# Mutating a minibinder against the chromophore lyase CpcS/CpeS

Target, CpcS/CpeS from Nostocaceae: MTNVVSQLEASLIKTFLQESEGNWSSERRYYALPNGKVKEIKKTVAMRFLDQGSPELTELAQLHELDEDAVMTCGSYVEWNNVDITTGEEGSKRWTVLGSLGTTMYFGRNFPVPKLVVAEYYFRDPKTIYLWTEENGALFEEELRFVGKNYRTRQTVISRGGVQQMIAQYMEKLIA

Starting binder: MKSFEEVFKEAKDKAIEVGRANGGDEEKVSNAILEVLYEAFPYFDMNAIEVLKVSIYLEYEKEMEKEQ

Co-folded model of the target and the binder:
């Protein structure tokens, strides 16, 4: 059972990350609950697929202190920046590396300090990934779904025992 | 371990301090918030941190509007 599930998830995540490669325009709406105040942010996101054995994935595994036989099967290098909605001016670039091992997604980040970032994931269907992390009394949940080849929808929810929720909704369009 | 509410207050207070010192520069204020959040939530990914940061930034803006 576990081995079959791992093989299916490994195939699905590899395909998902390969299809993610390219440059995306991301339009994001953030809802500050309970007030419902909305903020809109536009980002450019560049993603580059990382296959098994990539130096970036080897370094990520070492950063997370994983066993030598725990080999990340695929990943992505992700770079992004804000885009001023009015002027089109691009903000500072940031980046991360993400890598998959089993049903765990590992992240490395370049700021303010490299730290361990870990999420669990599964596929609700071949085009829809669900991720979650719980930390410090807060639950983060994210659903990311391809709509055809050129569009993605993403929803992020932060909750804490139902007392406070923060929601973000994203529309992403492949540019190149 | 800091409570969720204590983290929010700390980040908001830091945002106000940096905003006053830097003429409300959005990037500098956002970075100040991010530093507090990355320390408090080392395992949350960037999208989770962004949601929290935006929420706190909106509270910071509300506070600064009171000080006109």
């Amino acid at each position: 059972m576990t081995n079959v599930v791992s093989q299916l998830e490994a195939s699905l995540i590899k395909t998902f990350l390969q299809e993610s490669e390219g440059n995306w325009s991301s339009e994001r709406r953030y809802y500050a609950l309970p007030n419902g105040k909305v903020k809109e942010i536009k980002k450019t996101v560049a993603m580059r697929f990382l296959d098994q054995g990539s130096p970036e994935l080897t370094e990520l595994a070492q950063l997370h202190e994983l066993d030598e036989d725990a080999v990340m099967t695929c990943g992505s290098y992700v770079e992004w920046n804000n885009v001023d909605i009015t002027t089109g001016e691009e903000g500072s670039k940031r980046w991360t590396v993400l890598g998959s091992l089993g049903t765990t997604m590992y992240f490395g980040r370049n700021f303010p300090v490299p730290k361990l970032v870990v999420a669990e994931y599964y596929f609700r269907d071949p085009k829809t990934i669900y991720l979650w992390t719980e930390e410090n009394g807060a639950l983060f949940e994210e659903e990311l779904r391809f709509v055809g080849k050129n569009y993605r929808t993403r929803q992020t929810v932060i909750s804490r025992g139902g007392v406070q929720q923060m929601i973000a909704q994203y529309m992403e369009k492949l540019i190149a | 371990m800091k409570s969720f509410e204590e983290v929010f207050k700390e980040a908001k207070d830091k945002a106000i301090e940096v905003g006053r010192a830097n003429g409300g520069d959005e990037e500098k204020v956002s970075n100040a918030i991010l530093e507090v959040l990355y320390e408090a939530f080392p395992y949350f990914d960037m999208n989770a941190i962004e949601v929290l940061k935006v929420s706190i930034y909106l509270e910071y803006e509300k506070e600064m509007e009171k000080e006109q």

All structures and binding effects here are computed predictions, not measurements.

## Step 1: N31->Y/Y38->E/N47->V/V51->Y

Binder N31 grazes target R94, Y38 lies against target F111, N47 hydrogen-bonds to target R28 and E142, and V51 nestles beside target T156 and I158. These mutations, applied to the starting binder, yield a looser predicted binder. No reliable pose emerges; tyrosine may be too large for position 51.

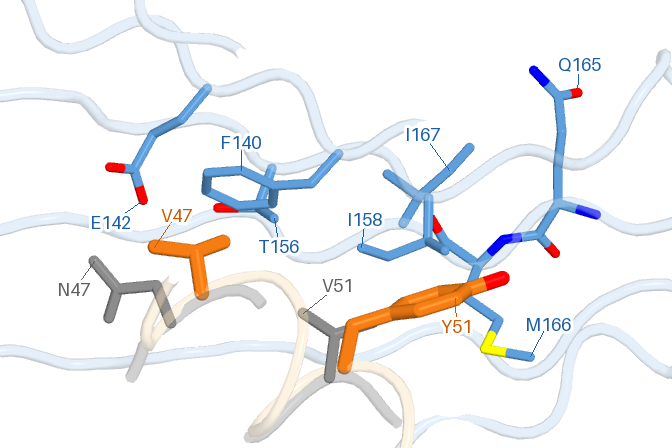
V51->Y and N47->V overlaid on the earlier pose near target E142 and I158, with old side chains gray, new ones orange and target residues blue. The close-ups each come from a single predicted structure, whose polar contacts are dashed; the description keeps to bonds found in a majority of the models.

## Step 2: E5->D/E35->Y/F44->I/N47->D

Binder E5 pairs with target R160, E35 has no stable partner, loop residue F44 covers target T133, E135 and F140, and N47 bonds to target R28. What this set produces is weaker predicted binding. The pose is uncertain, but losing the broad aromatic contact may contribute.

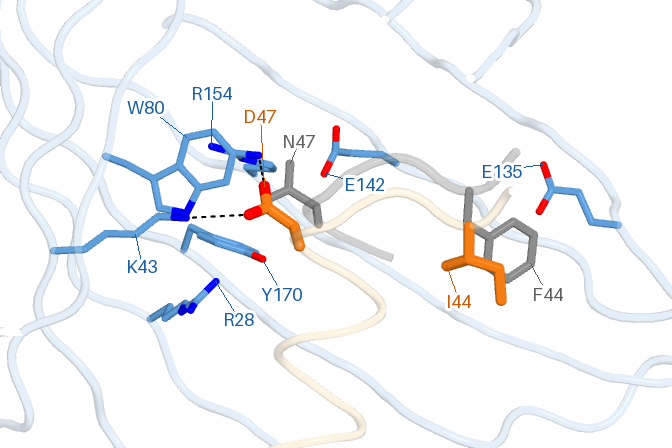
F44->I and N47->D near target R28, E135 and E142.

## Step 3: L34->I/Y43->D

Binder L34 brushes target F111, while Y43 rests on target L116 and E135. The variant is predicted to bind less avidly than the starting design. It has no dependable pose, so repulsion between aspartate and target E135 is only a possibility.

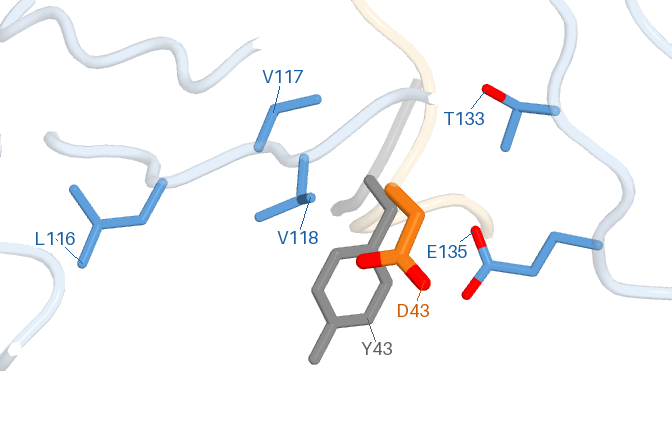
Y43->D near target L116 and E135.

## Step 4: F4->D/Y38->S/Y43->D/M46->I

Binder F4 touches target R160 and M166, while Y38, Y43 and M46 meet target R109, E135 and W80, respectively. The variant is expected to bind about equally, and is not kept.

Binder D4 takes over E5's salt bridge to target R160, S38 hydrogen-bonds to target R109, and E27 now pairs with target R94. These gains may offset placing D43 beside the like charge of target E135.

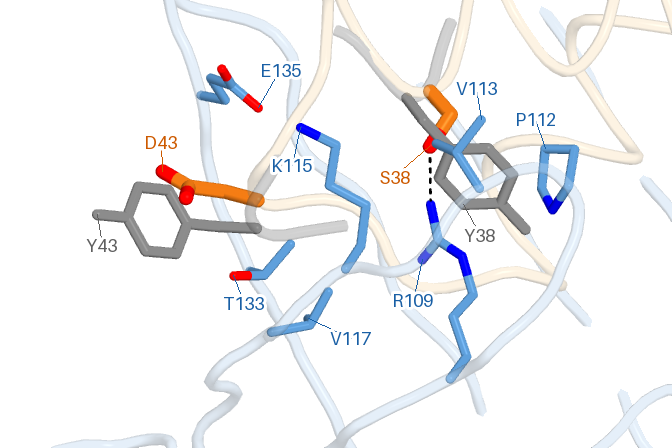
Y43->D and Y38->S near target R109, P112 and E135.

## Step 5: K2->S/E35->L/L52->F/S55->K

Binder K2 and E35 make little contact, whereas L52 and S55 in helix 3 lean on target M166. The mutations yield a looser binder in the prediction. No convincing pose forms; phenylalanine may crowd the patch around target I158.

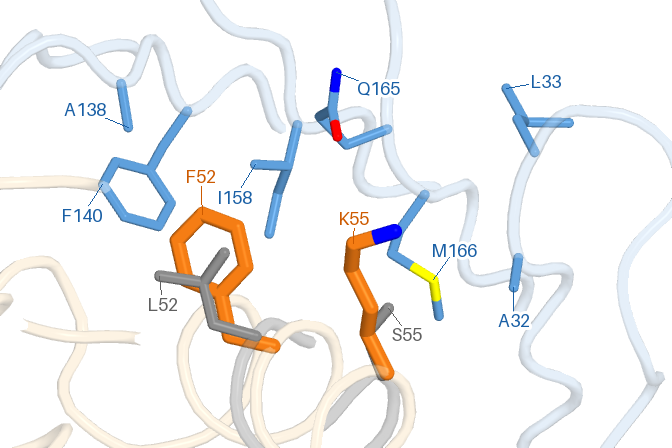
L52->F and S55->K near target I158 and M166.

## Step 6: E35->D/Y43->F/N47->M

Binder E35 is unengaged, Y43 contacts target L116 and E135, and N47 bonds to target R28 and E142. What these mutations produce is weaker computed binding. The placement is unreliable, but methionine plausibly cannot replace asparagine's hydrogen bonds among charged neighbors.

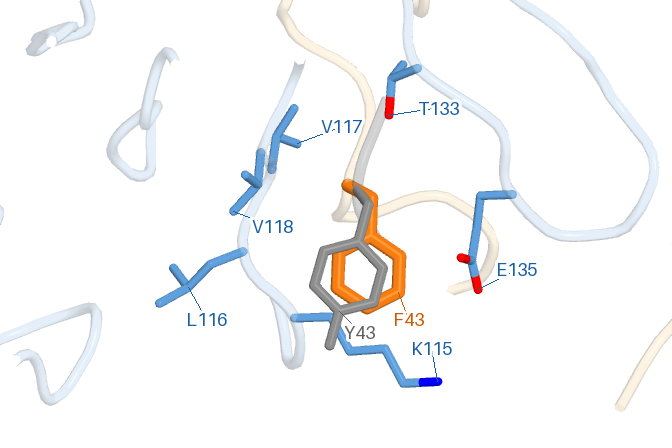
Y43->F near target L116 and E135.

## Step 7: A48->V/S55->A

Binder A48 sits against target F140, and S55 against target M166. This variant is expected to bind less avidly than the starting design. Its pose is unresolved; branched valine may hold helix 3 away from the target's strands.

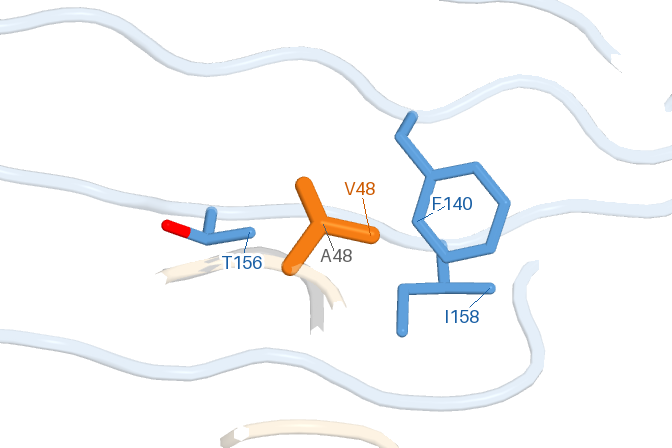
A48->V near target F140, T156 and I158.

## Step 8: F41->Y/Y43->D/L58->E

Binder F41 and Y43 both touch target E135, and L58 reaches target K37. The variant is predicted to bind worse. No trustworthy pose is available, though D43 may again face a like charge, without the new contacts seen in step 4.

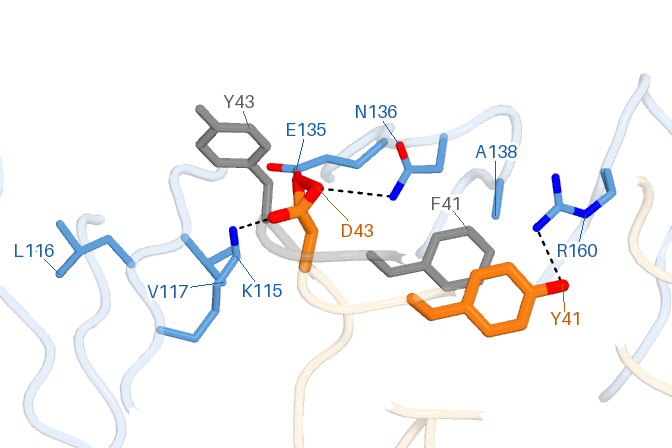
Y43->D and F41->Y near target E135 and N136.

## Step 9: N47->H/V51->M/V54->L

Along helix 3, binder N47 bonds to target R28 and E142, while V51 and V54 share target Y30. Together, the mutations yield a looser modelled binder. No clear pose results; enlarging all three side chains may overfill this face.

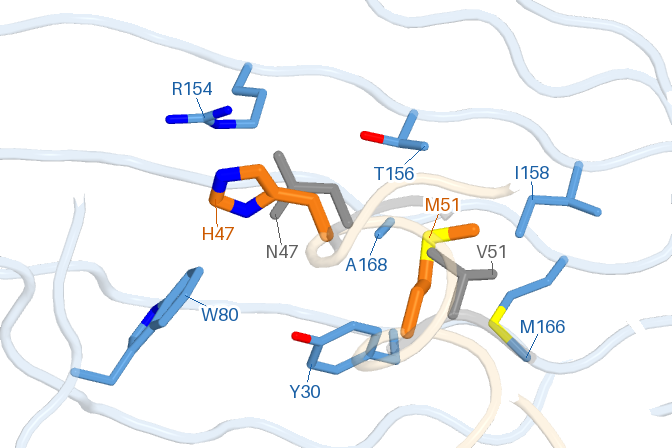
V51->M and N47->H near target Y30, R154 and T156.

## Step 10: M1->H/N47->D/S55->M

Binder M1 touches target N136, N47 bonds to target R28 and E142, and S55 meets target M166. What this set produces is essentially unaltered predicted binding, so the starting design stays.

Binder D47 forms salt bridges with target R28 and R154 but lies near target E142, so attraction and repulsion may cancel. M55 additionally reaches target Q165, while H1 loses steady contact.

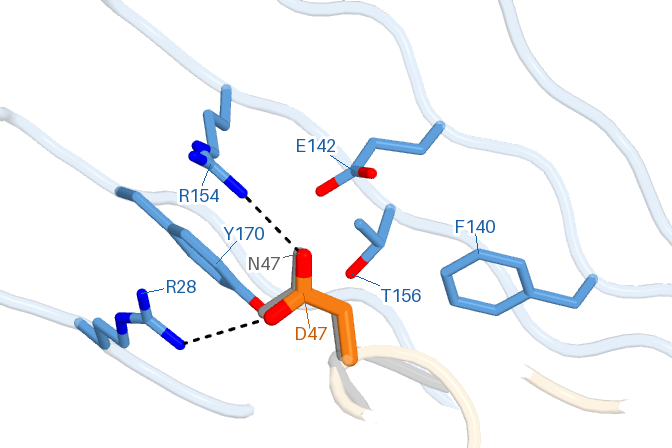
N47->D near target R28, E142 and R154.

## Step 11: Y38->D/P42->E

Binder Y38 lies across target R109, F111 and P112, and P42 abuts target E135. The variant is predicted to bind less avidly than the starting design. With the pose in doubt, lost ring contact and repulsion from target E135 are tentative explanations.

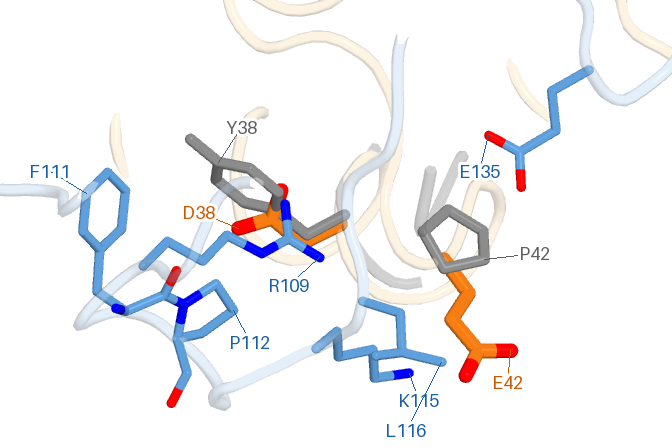
Y38->D and P42->E overlaid on the earlier pose near target F111 and E135.

## Step 12: D45->N/V51->T

Binder D45 rests on target F107 and F140, close to the negative target E142, and V51 contacts target Y30, T156, I158 and M166. The variant is predicted to bind better, and becomes the best design so far.

Binder N45 keeps both aromatic contacts without the charge conflict. T51, about the size of valine, adds a hydrogen bond to target T156 while still touching target I158 and M166. Either mutation, or both, could account for the gain.

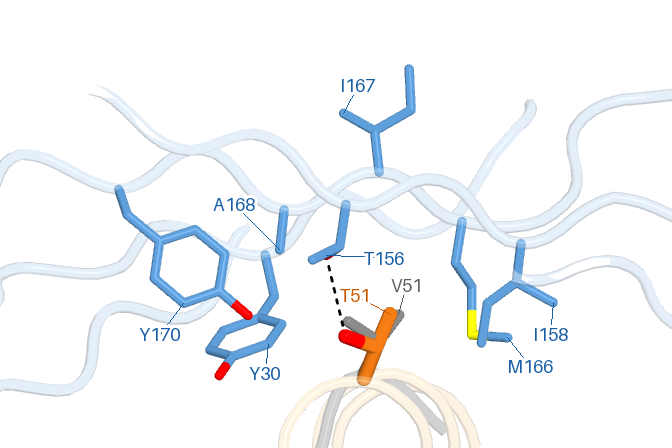
V51->T near target T156, I158 and M166.

## Step 13: A48->S/L52->V

In the step 12 design, binder A48 touches target F140 and L52 touches target I158. These mutations yield a looser predicted binder. S48 retains its contact, but V52 scarcely reaches the target, and binder E50 loses its salt bridge to target R28. A hydroxyl may also suit the nonpolar surface at position 48 poorly.

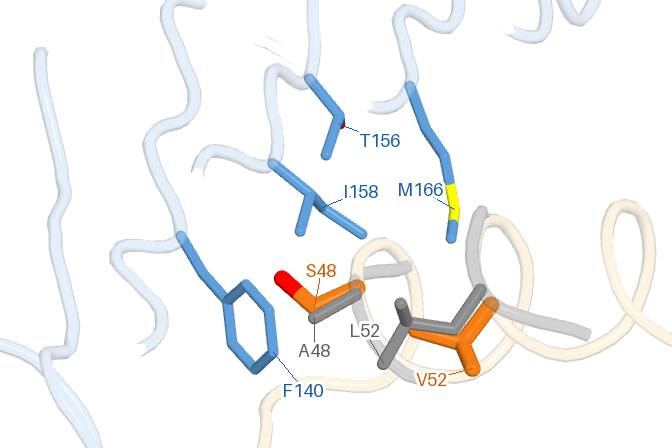
A48->S and L52->V near target F140 and I158.

## Step 14: P42->L/E50->D/L52->V

Binder P42 meets target E135, E50 pairs with target R28 and K43, and L52 contacts target I158. What the mutations produce is roughly unaltered computed binding, and they are dropped.

Binder D50 preserves both salt bridges, L42 makes a backbone hydrogen bond to target E135, and V52 now sits against target I158 and M166. Valine's fit therefore seems to depend on its neighbors.

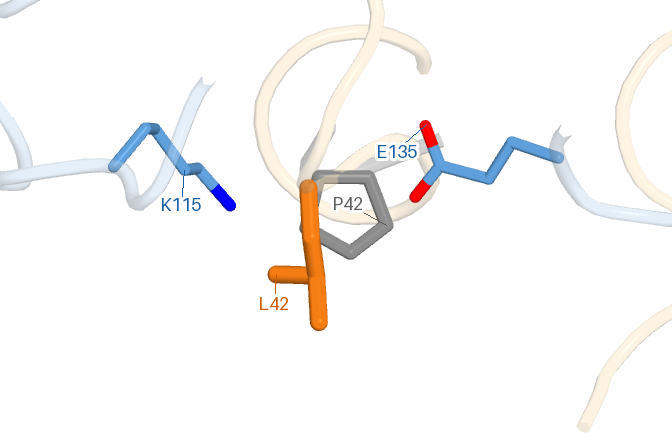
P42->L near target K115 and E135.

## Step 15: Y43->R/L52->M/L58->M

Binder Y43 touches target L116 and bonds through its backbone to target V118 and E135; L52 and L58 meet target I158 and K39, respectively. The variant is expected to bind far more avidly than the best design so far, and replaces it.

Binder R43 keeps those backbone bonds and lies against target V118 and E135, where positive charge may help, although no salt bridge appears. The flexible methionines reach further, M52 adding target M166 and M58 adding target K37. No single mutation can be credited.

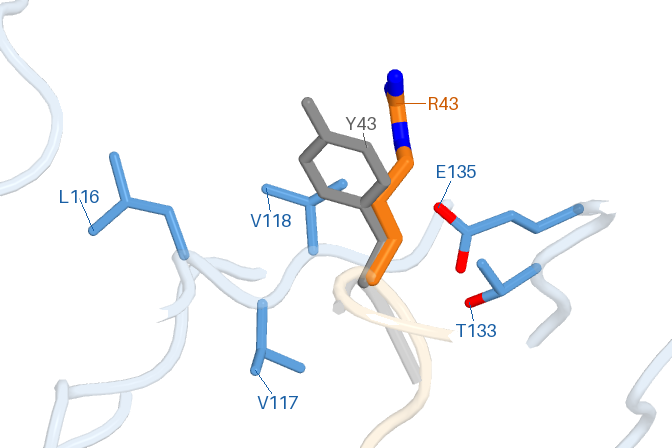
Y43->R near target V118 and E135.

## Step 16: E5->Q/R43->L/A48->G

Binder E5 pairs with target R160, R43 lies along target V118 and E135, and A48 touches target F140. The variant is predicted to bind far worse.

Binder L43 retains the backbone bonds, but Q5 loses the salt bridge, G48 only skims the target, and T51 no longer bonds to target T156. Glycine may unsettle helix 3, compounding the loss of two charges.

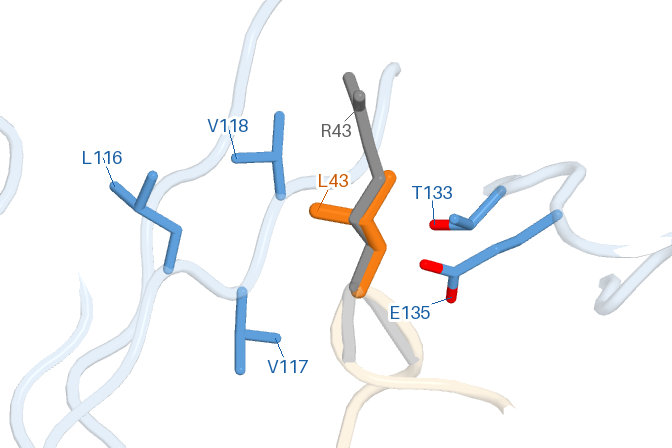
R43->L near target V118 and E135.

## Step 17: E39->V/P42->R/E50->W

Binder E39 has no lasting contact here, P42 touches target K115 and E135, and E50 pairs with target R28 and K43. The mutations yield a far looser predicted binder. No credible pose remains; bulky, neutral tryptophan cannot keep those salt bridges, a likely contributor.

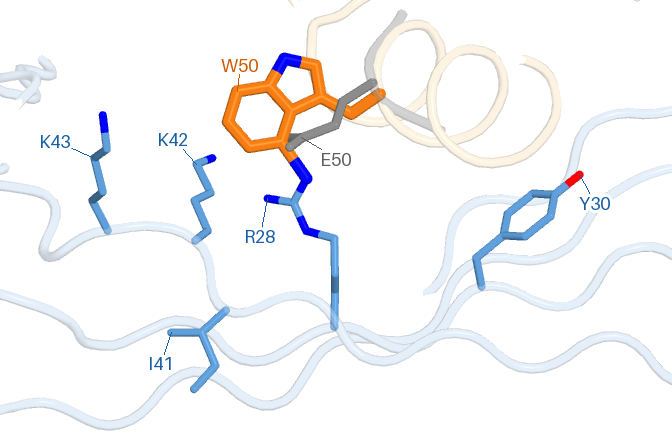
E50->W near target R28, Y30 and K43.

## Step 18: M1->H/F4->L/F8->L/F41->Y

Binder M1 grazes target N136, F4 contacts target A138, I158, R160 and Q165, F8 touches target M166, and F41 lies by target E135 and N136. What this set produces is tighter predicted binding, and it is kept.

Binder H1 settles against target N136, L4 trades target I158 for M166, L8 keeps its contact, and Y41 releases target N136. These modest shifts do not clearly explain the gain.

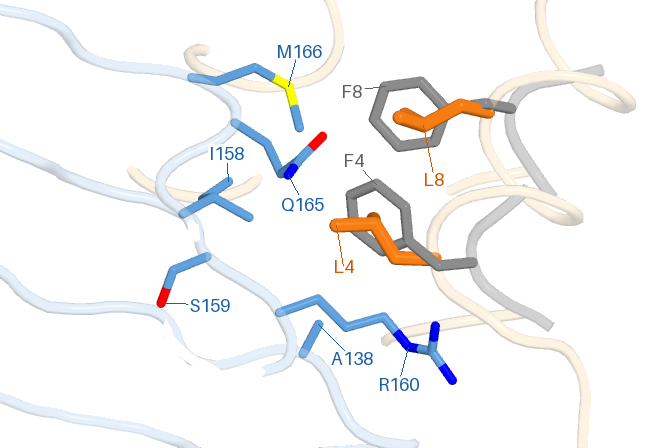
F4->L and F8->L near target R160 and M166.

## The resulting design

The overall best combines steps 12, 15 and 18 and is predicted to bind far better than the start.

Final binder: HKSLEEVLKEAKDKAIEVGRANGGDEEKVSNAILEVLYEAYPRFNMNAIETMKVSIYMEYEKEMEKEQ

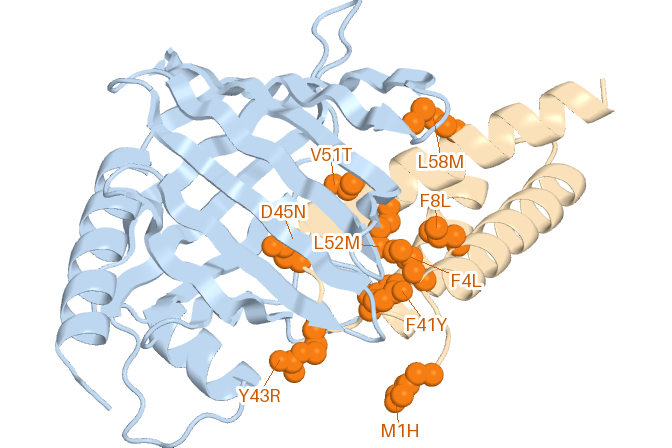
The final complex, with the target pale blue, the binder pale orange and side chains that differ from the start as orange spheres.

## What this target wants

The predictions favor a binder whose loop and third helix lie closely along the target's strands, though mutations always came in groups, so individual preferences are inferred. In the loop, they favor arginine at 43 with backbone bonds to target V118 and E135, a broad aromatic at 44, and neutral asparagine at 45 near target E142.

In helix 3, they favor a small polar residue at 47, alanine at 48 against target F140, an acid at 50 for target R28 and K43, threonine at 51 for target T156, and flexible nonpolar methionines at 52 and 58. In helix 1, leucines at 4 and 8 cover target M166 while binder E5 pairs with target R160.

The predictions argue against bulky residues at 47, 50 or 51, replacing alanine at 48, and uncompensated negative charge near target E135 or E142.